A glutamate sits on a helix of the DUF370 domain-containing protein from Clostridia, offering a negative charge in a site it shares with arginines and hydrophobic side chains. That protein is our target, and the binder is a 126-residue nanobody. Every structure and effect on binding described here comes from computational prediction, not from a laboratory test.

Target: MYLHIGRDMIVPQEEIVAIIDIDLSRKSDLTREFLQVAEVEGALQAVAKDEEPKSCIITTSKVYLSSISSATLLKRAESGKLNLF

Starting nanobody: QVQLQESGGGLVQAGGSLRLSCAASERTFSIYGMGWFRQGPGKEREFAAAISFSIELTYYADSVKGRFTISRDNDKNTVYLQMNSLKPDDTAVYYCAASRGLPWLWRDGEDEIDYWGQGTQVTVSS

Predicted starting complex, target first:
Amino acid sequence: MYLHIGRDMIVPQEEIVAIIDIDLSRKSDLTREFLQVAEVEGALQAVAKDEEPKSCIITTSKVYLSSISSATLLKRAESGKLNLF
Amino acid sequence: QVQLQESGGGLVQAGGSLRLSCAASERTFSIYGMGWFRQGPGKEREFAAAISFSIELTYYADSVKGRFTISRDNDKNTVYLQMNSLKPDDTAVYYCAASRGLPWLWRDGEDEIDYWGQGTQVTVSS
Repeated sequence: MYLHIGRDMIVPQEEIVAIIDIDLSRKSDLTREFLQVAEVEGALQAVAKDEEPKSCIITTSKVYLSSISSATLLKRAESGKLNLF
Repeated sequence: QVQLQESGGGLVQAGGSLRLSCAASERTFSIYGMGWFRQGPGKEREFAAAISFSIELTYYADSVKGRFTISRDNDKNTVYLQMNSLKPDDTAVYYCAASRGLPWLWRDGEDEIDYWGQGTQVTVSS
């Protein structure tokens, strides 16, 4: 099972730890520091580098910044599970 | 510590172009996001553009989006601001900035900025 997170990027759903709103990086020191460390360690990746990030997809191996909202991504993940063939 | 040195400012006619450069004095530059703020006459300093440390994420103020392009050359420890289609309202002192913060946080204010340059004047005549 895969989740489409923008452009041509897909992520295996079993690897997803969390999907959060990027605005948490403004409100939470822990979230801000987590993302800063992820970039320094080479784990941070922007799905669309020319678009404002709206969500952060945390996986077991990488952290993705997506221009798709966390609400939309969560709805896709839930709909995919319910509508799997 | 990082010292930032701007160059490329000057006088230009409306509709013209300038390219600003900012050279960082320390090799640790490669772990800092870099960007530009500007302060026009009688105005508060405002965010213009930022570029991330490693992921090539760029972020622009609405007032410059589509006209300004930020880029960086890590081998030269330098960030550039290509300014096209300049308007008289772009007249300002442009300050280079460096931060370990992420580019979208720079629009919220200067609290995330670790290092500042001395500024370079850009004047756009009508």

Numbering runs sequentially along each chain, not by an antibody scheme, and residues belong to the binder unless marked as the target's. Initially, the CDR2 loop hydrogen-bonds to that glutamate, target E39, while CDR3 sets W104 against target I22, P53 and L65. Each step modifies the working design, the best one so far.

Problem: What does D108->S do to binding?

Solution: Essentially nothing, by prediction. The salt bridge to target R26 becomes a hydrogen bond, which may be an adequate replacement. The starting nanobody remains the working design.

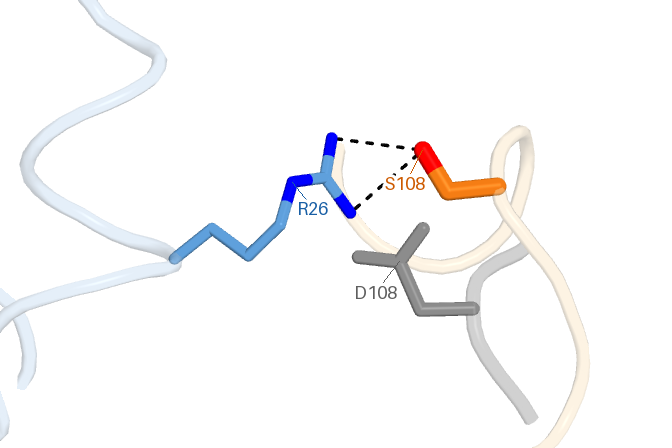
D108->S beside target R26, with the old side chain gray, the new one orange and the target's residues blue. Only one of the repeated predictions is pictured each time, with dashes for its possible hydrogen bonds; only those that persist from model to model count as bonds in the text.

Problem: Would the L57->A variant be a stronger or a weaker candidate?

Solution: Neither; it is modelled as equivalent. Leucine rests against target K49 and P53, while alanine reaches only K49. The longer side chain seems dispensable here, but the substitution is not kept.

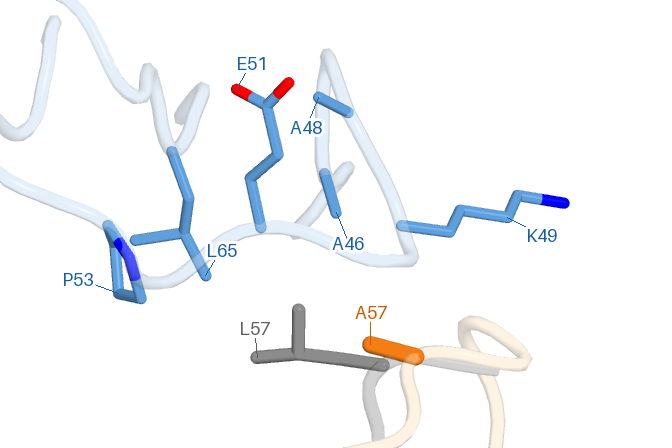
L57->A among target A46, A48, K49, E51, P53 and L65.

Problem: Is E112->D likely to harm binding?

Solution: No, it is predicted to be neutral. The shorter aspartate loses the salt bridge from CDR3 to target R32, suggesting that this pairing contributes little. E112 stays.

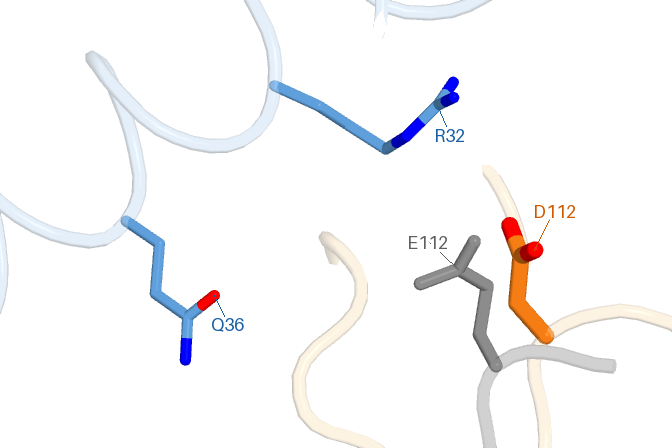
E112->D with target R32 and Q36.

Problem: Is the G109->L variant predicted to bind more strongly?

Solution: Yes, it appears so. Glycine has no steady contact, whereas leucine grazes target R32. Elsewhere, I55 gains a backbone hydrogen bond to target E39 and W104 meets target L35, although R107 and E112 lose their salt bridges. The benefit may come from how the loops settle. L109 joins the working design.

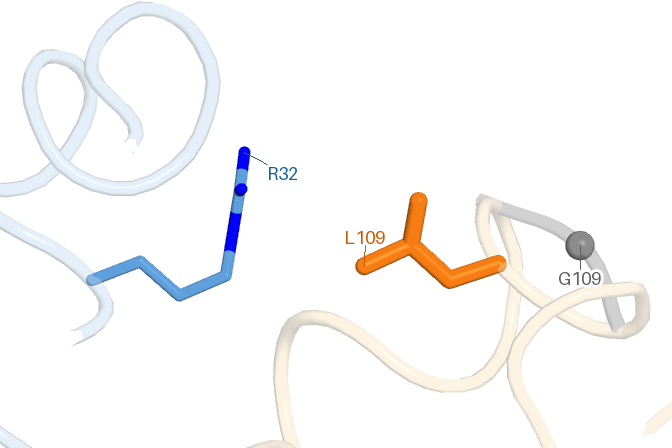
G109->L beside target R32.

Problem: What consequence does S52->V + L57->F + L102->I have for binding?

Solution: Predicted binding becomes much weaker. Beforehand, S52 brushes target E39, L57 lies against target A46, K49 and P53, and L102 covers target L35 and L44. The variant cannot be placed reliably, leaving the cause unclear, and is discarded.

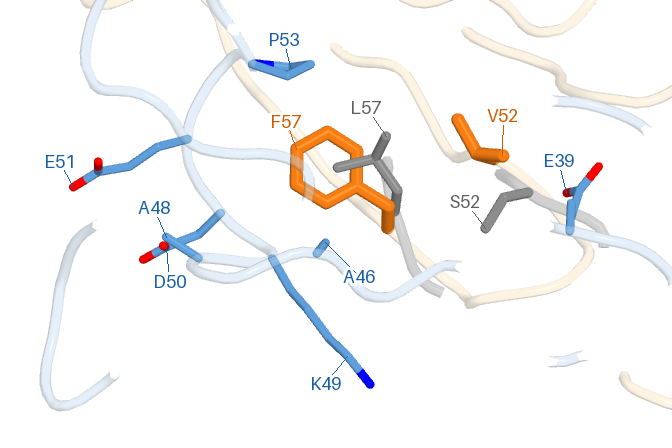
S52->V + L57->F with target residues including E39, K49 and P53.

Problem: Would S52->G + I55->L + R100->S make a stronger or a weaker candidate?

Solution: Weaker, the prediction suggests. Position 55 loses its backbone hydrogen bond to target E39 and its packing with target L44, while positions 52 and 100 keep their contacts. S54 and T58 also lose hydrogen bonds, so CDR2 may be loosening. None of these substitutions is kept.

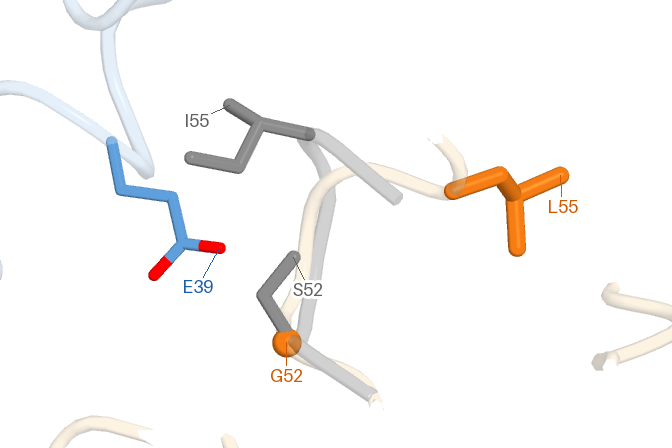
S52->G + I55->L near target E39, with the old binder laid onto the new pose.

Problem: Is S52->D + S54->G + Y59->N likely to be harmful?

Solution: No, the computed effect is neutral. Yet D52 brings like charge near target E39, positions 53 to 55 lose their hydrogen bonds to it, and N59 hardly reaches target E52. New contacts, including Y32 with target V40 and R107 with target E52, may compensate. The working design stands.

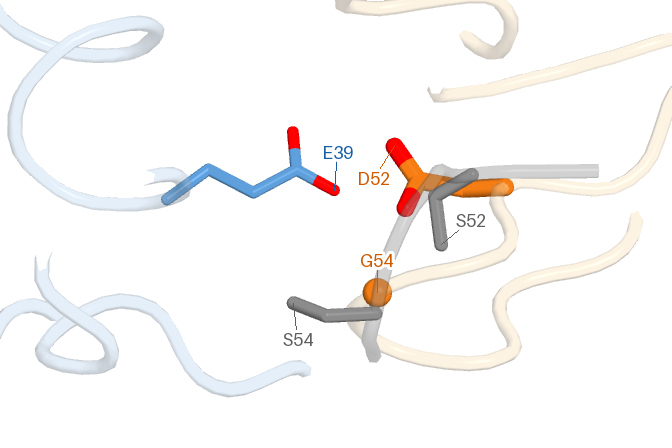
S52->D + S54->G beside target E39.

Problem: Is the D108->V variant predicted to bind more strongly?

Solution: No, more weakly, so D108 stays. Valine gives up the salt bridge to target R26 and makes no steady contact instead. Since serine is tolerated in the starting design, a polar partner for that arginine may matter more than a full charge.

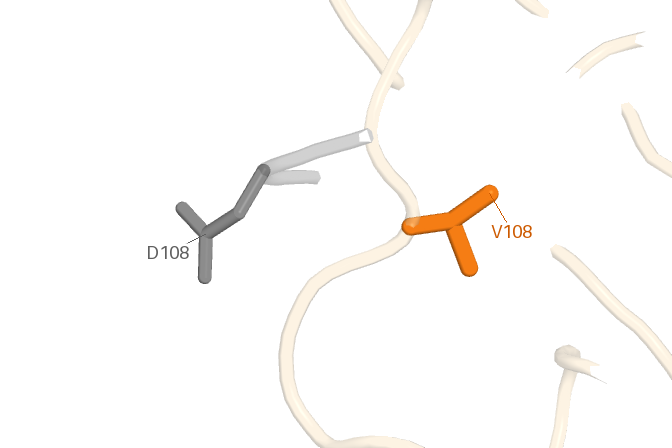
D108->V with the old binder laid onto the new pose and no target residue close enough to draw.

Problem: How does I55->V + L57->S + L102->Y affect binding?

Solution: Modelled binding becomes far weaker. All three original side chains pack against the target, with I55 and L102 sharing target L44. Disturbing that hydrophobic patch could be responsible, but no dependable arrangement emerges to check this. The variant is dropped.

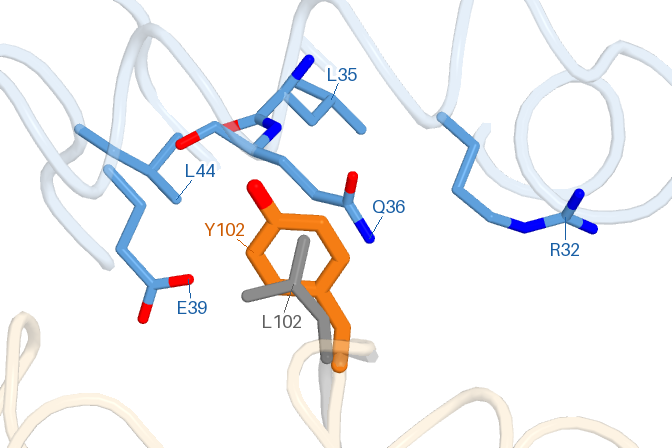
L102->Y among target R32, L35, Q36, E39 and L44.

Problem: Would I55->F + G101->S + L102->F give a stronger or a weaker candidate?

Solution: Much weaker, by prediction, and it is set aside. Aromatic rings replace both side chains on target L44, and serine replaces a glycine that skims target Q36. Crowding is plausible, though the complex is too uncertain to show it.

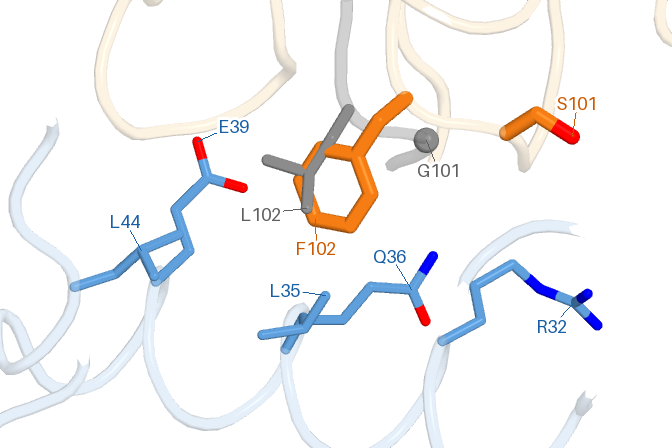
G101->S + L102->F with target R32, L35, Q36, E39 and L44.

Problem: Is L57->Y likely to hurt binding?

Solution: Yes, harm is predicted. Tyrosine keeps target K49 and P53 and trades target A46 for E51, hydrogen-bonding to its backbone. However, I55 loses its bond to target E39 and W104 leaves target L35. Accommodating the ring may unsettle both loops, and L57 stays.

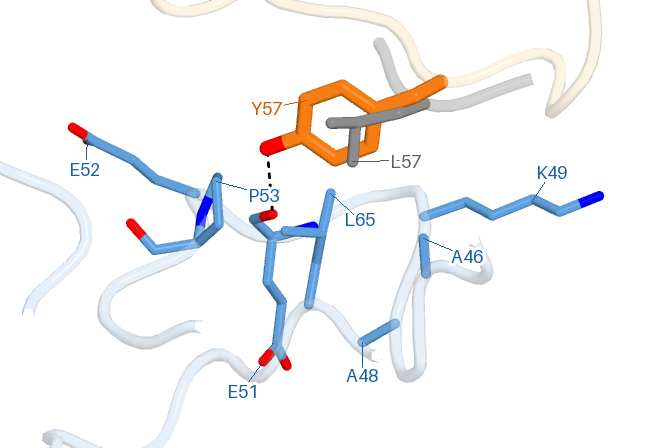
L57->Y with target residues including A46, K49, E51 and P53.

Problem: Is F53->N + T58->E + L102->V predicted to strengthen binding?

Solution: No, it appears to weaken it greatly. In the working design, which is retained, F53 touches target E39 and V40, T58 bonds to the backbone of target K49, and L102 meets target L35 and L44. With no trustworthy placement for the variant, no single substitution can be blamed.

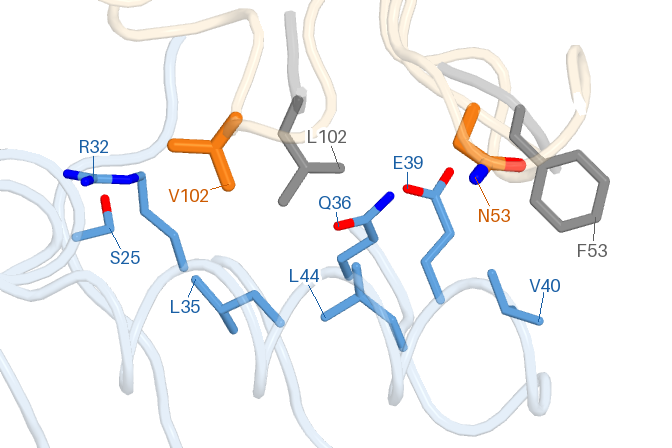
F53->N + L102->V with target residues including L35, E39, V40 and L44.

Problem: What consequence does G101->L have?

Solution: Predicted binding becomes stronger. Glycine skims target Q36, and leucine only adds a light touch on target R32, but L109 now packs against that arginine. Leucine may help indirectly by steadying CDR3. The working design now carries L101 and L109.

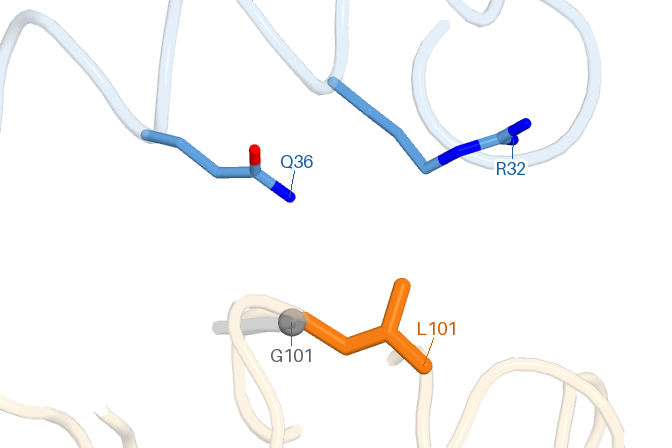
G101->L beside target R32 and Q36.

Problem: Would I55->V + Y59->K + L109->R be a stronger or a weaker candidate?

Solution: Weaker, as modelled, so it is not adopted. V55 preserves isoleucine's contacts, and K59 forms a salt bridge with target E52. R109 bonds to the backbone of target R26 but replaces packing against target R32 with a nearby like charge. Repulsion is a reasonable suspect, though this step does not isolate it.

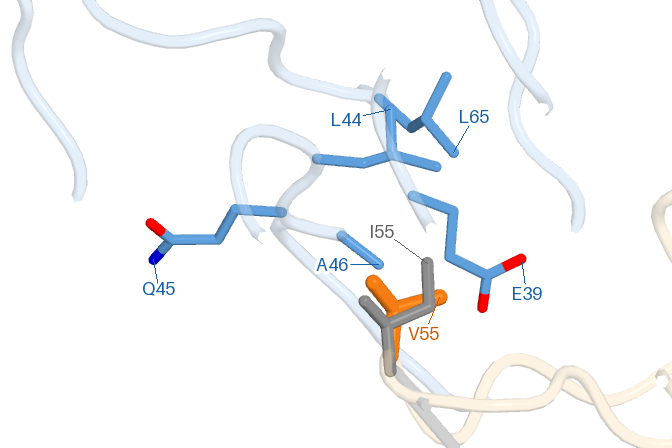
I55->V among target E39, L44, Q45, A46 and L65.

Problem: Is R100->L likely to be harmful?

Solution: Yes, it is expected to weaken binding. The backbone hydrogen bond to target Q36 survives, but packing against that residue disappears, and I55 slips off target L44. Arginine's long side chain may help seat the binder. R100 stays.

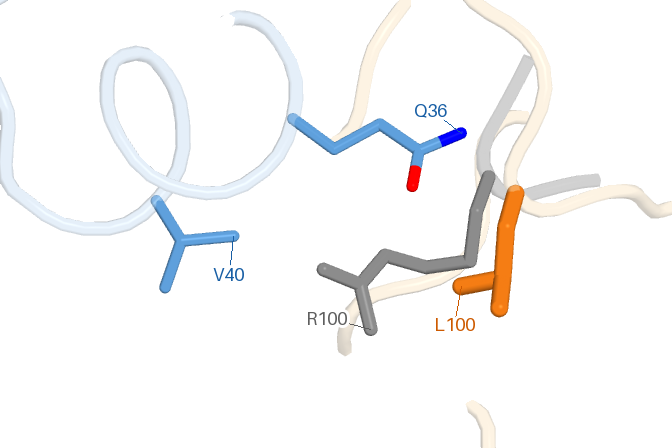
R100->L with target Q36 and V40.

Problem: Is the S52->I variant predicted to bind more strongly?

Solution: No, far more weakly. Both side chains only brush target E39, but with isoleucine, neighbouring F53 and S54 lose their backbone hydrogen bonds to it. A bulky, branched residue may distort CDR2, which would also fit the earlier variant containing V52. Serine is retained.

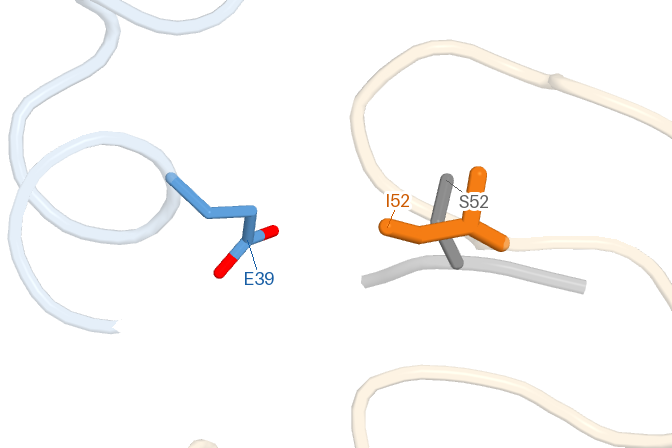
S52->I beside target E39.

Problem: What does L101->Y do to binding?

Solution: Computed binding becomes weaker. Tyrosine packs against target R32, which leucine only grazes, but L109 loses its hold there and E56 loses its salt bridge to target K49. The ring may compete with L109 for space. L101 stays.

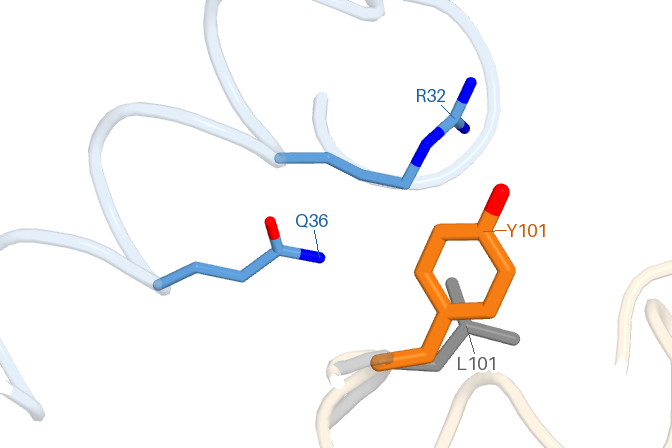
L101->Y with target R32 and Q36.

Problem: Would E56->G + L109->F + E110->P make a stronger or a weaker candidate?

Solution: Stronger, the prediction suggests. F109 extends the packing from target R32 to target R26 as well, G56 gives up the salt bridge to target K49, and position 110 still has no steady contact. Aromatic rings suit arginine's flat charged group, and proline may stiffen CDR3, but the credit cannot be divided. All three are carried forward.

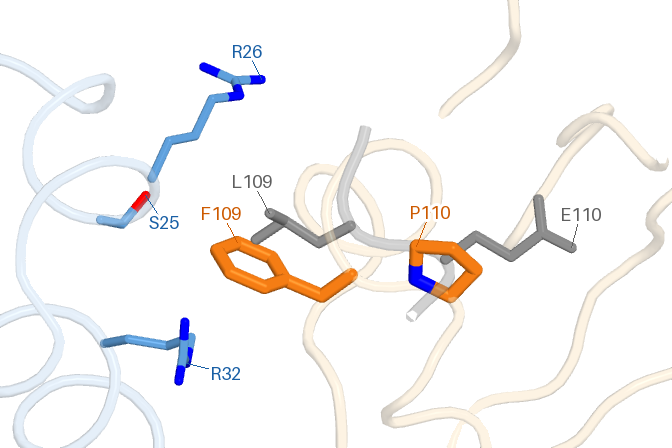
L109->F + E110->P with target S25, R26 and R32.

The best design overall combines E56->G + G101->L + G109->F + E110->P. It is predicted to bind far better than the starting nanobody, with a confidently modelled interface.

Final nanobody: QVQLQESGGGLVQAGGSLRLSCAASERTFSIYGMGWFRQGPGKEREFAAAISFSIGLTYYADSVKGRFTISRDNDKNTVYLQMNSLKPDDTAVYYCAASRLLPWLWRDFPDEIDYWGQGTQVTVSS

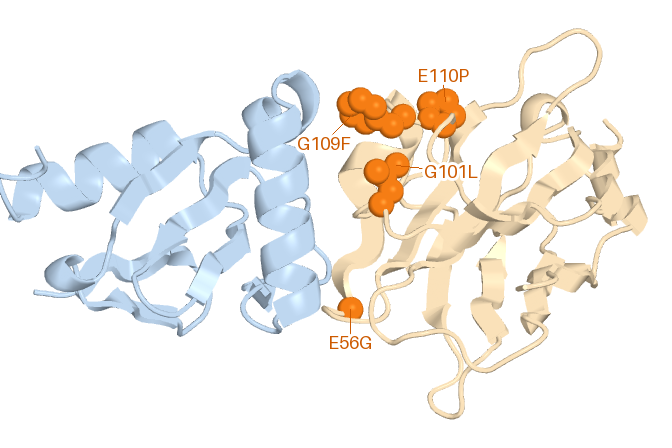
The whole final complex, with the target pale blue, the binder pale orange and side chains that differ from the start as orange spheres.

So what does this target want? The predictions favor a hydrophobic CDR3: W104 against target I22, P53 and L65, L102 on target L35 and L44, and L105 and F109 against target R26 and R32. W104 and L105 are never varied, so their importance is inferred from contacts. Around them, the preferred choices are arginine at 100, leucine at 101, a polar partner for target R26 at 108, and leucine or phenylalanine at 109.

In CDR2, the predictions favor a small residue at 52, I55 against target L44 and a modest aliphatic side chain at 57. S54 bonds to target E39 and T58 to the backbone of target K49, while the salt bridges from 56 and 112 appear dispensable.

They argue against isoleucine at 52, tyrosine at 57 or 101, leucine at 100 and valine at 108. L102 also looks best left alone: every variant replacing it is predicted to bind far more weakly, although each carries other substitutions too.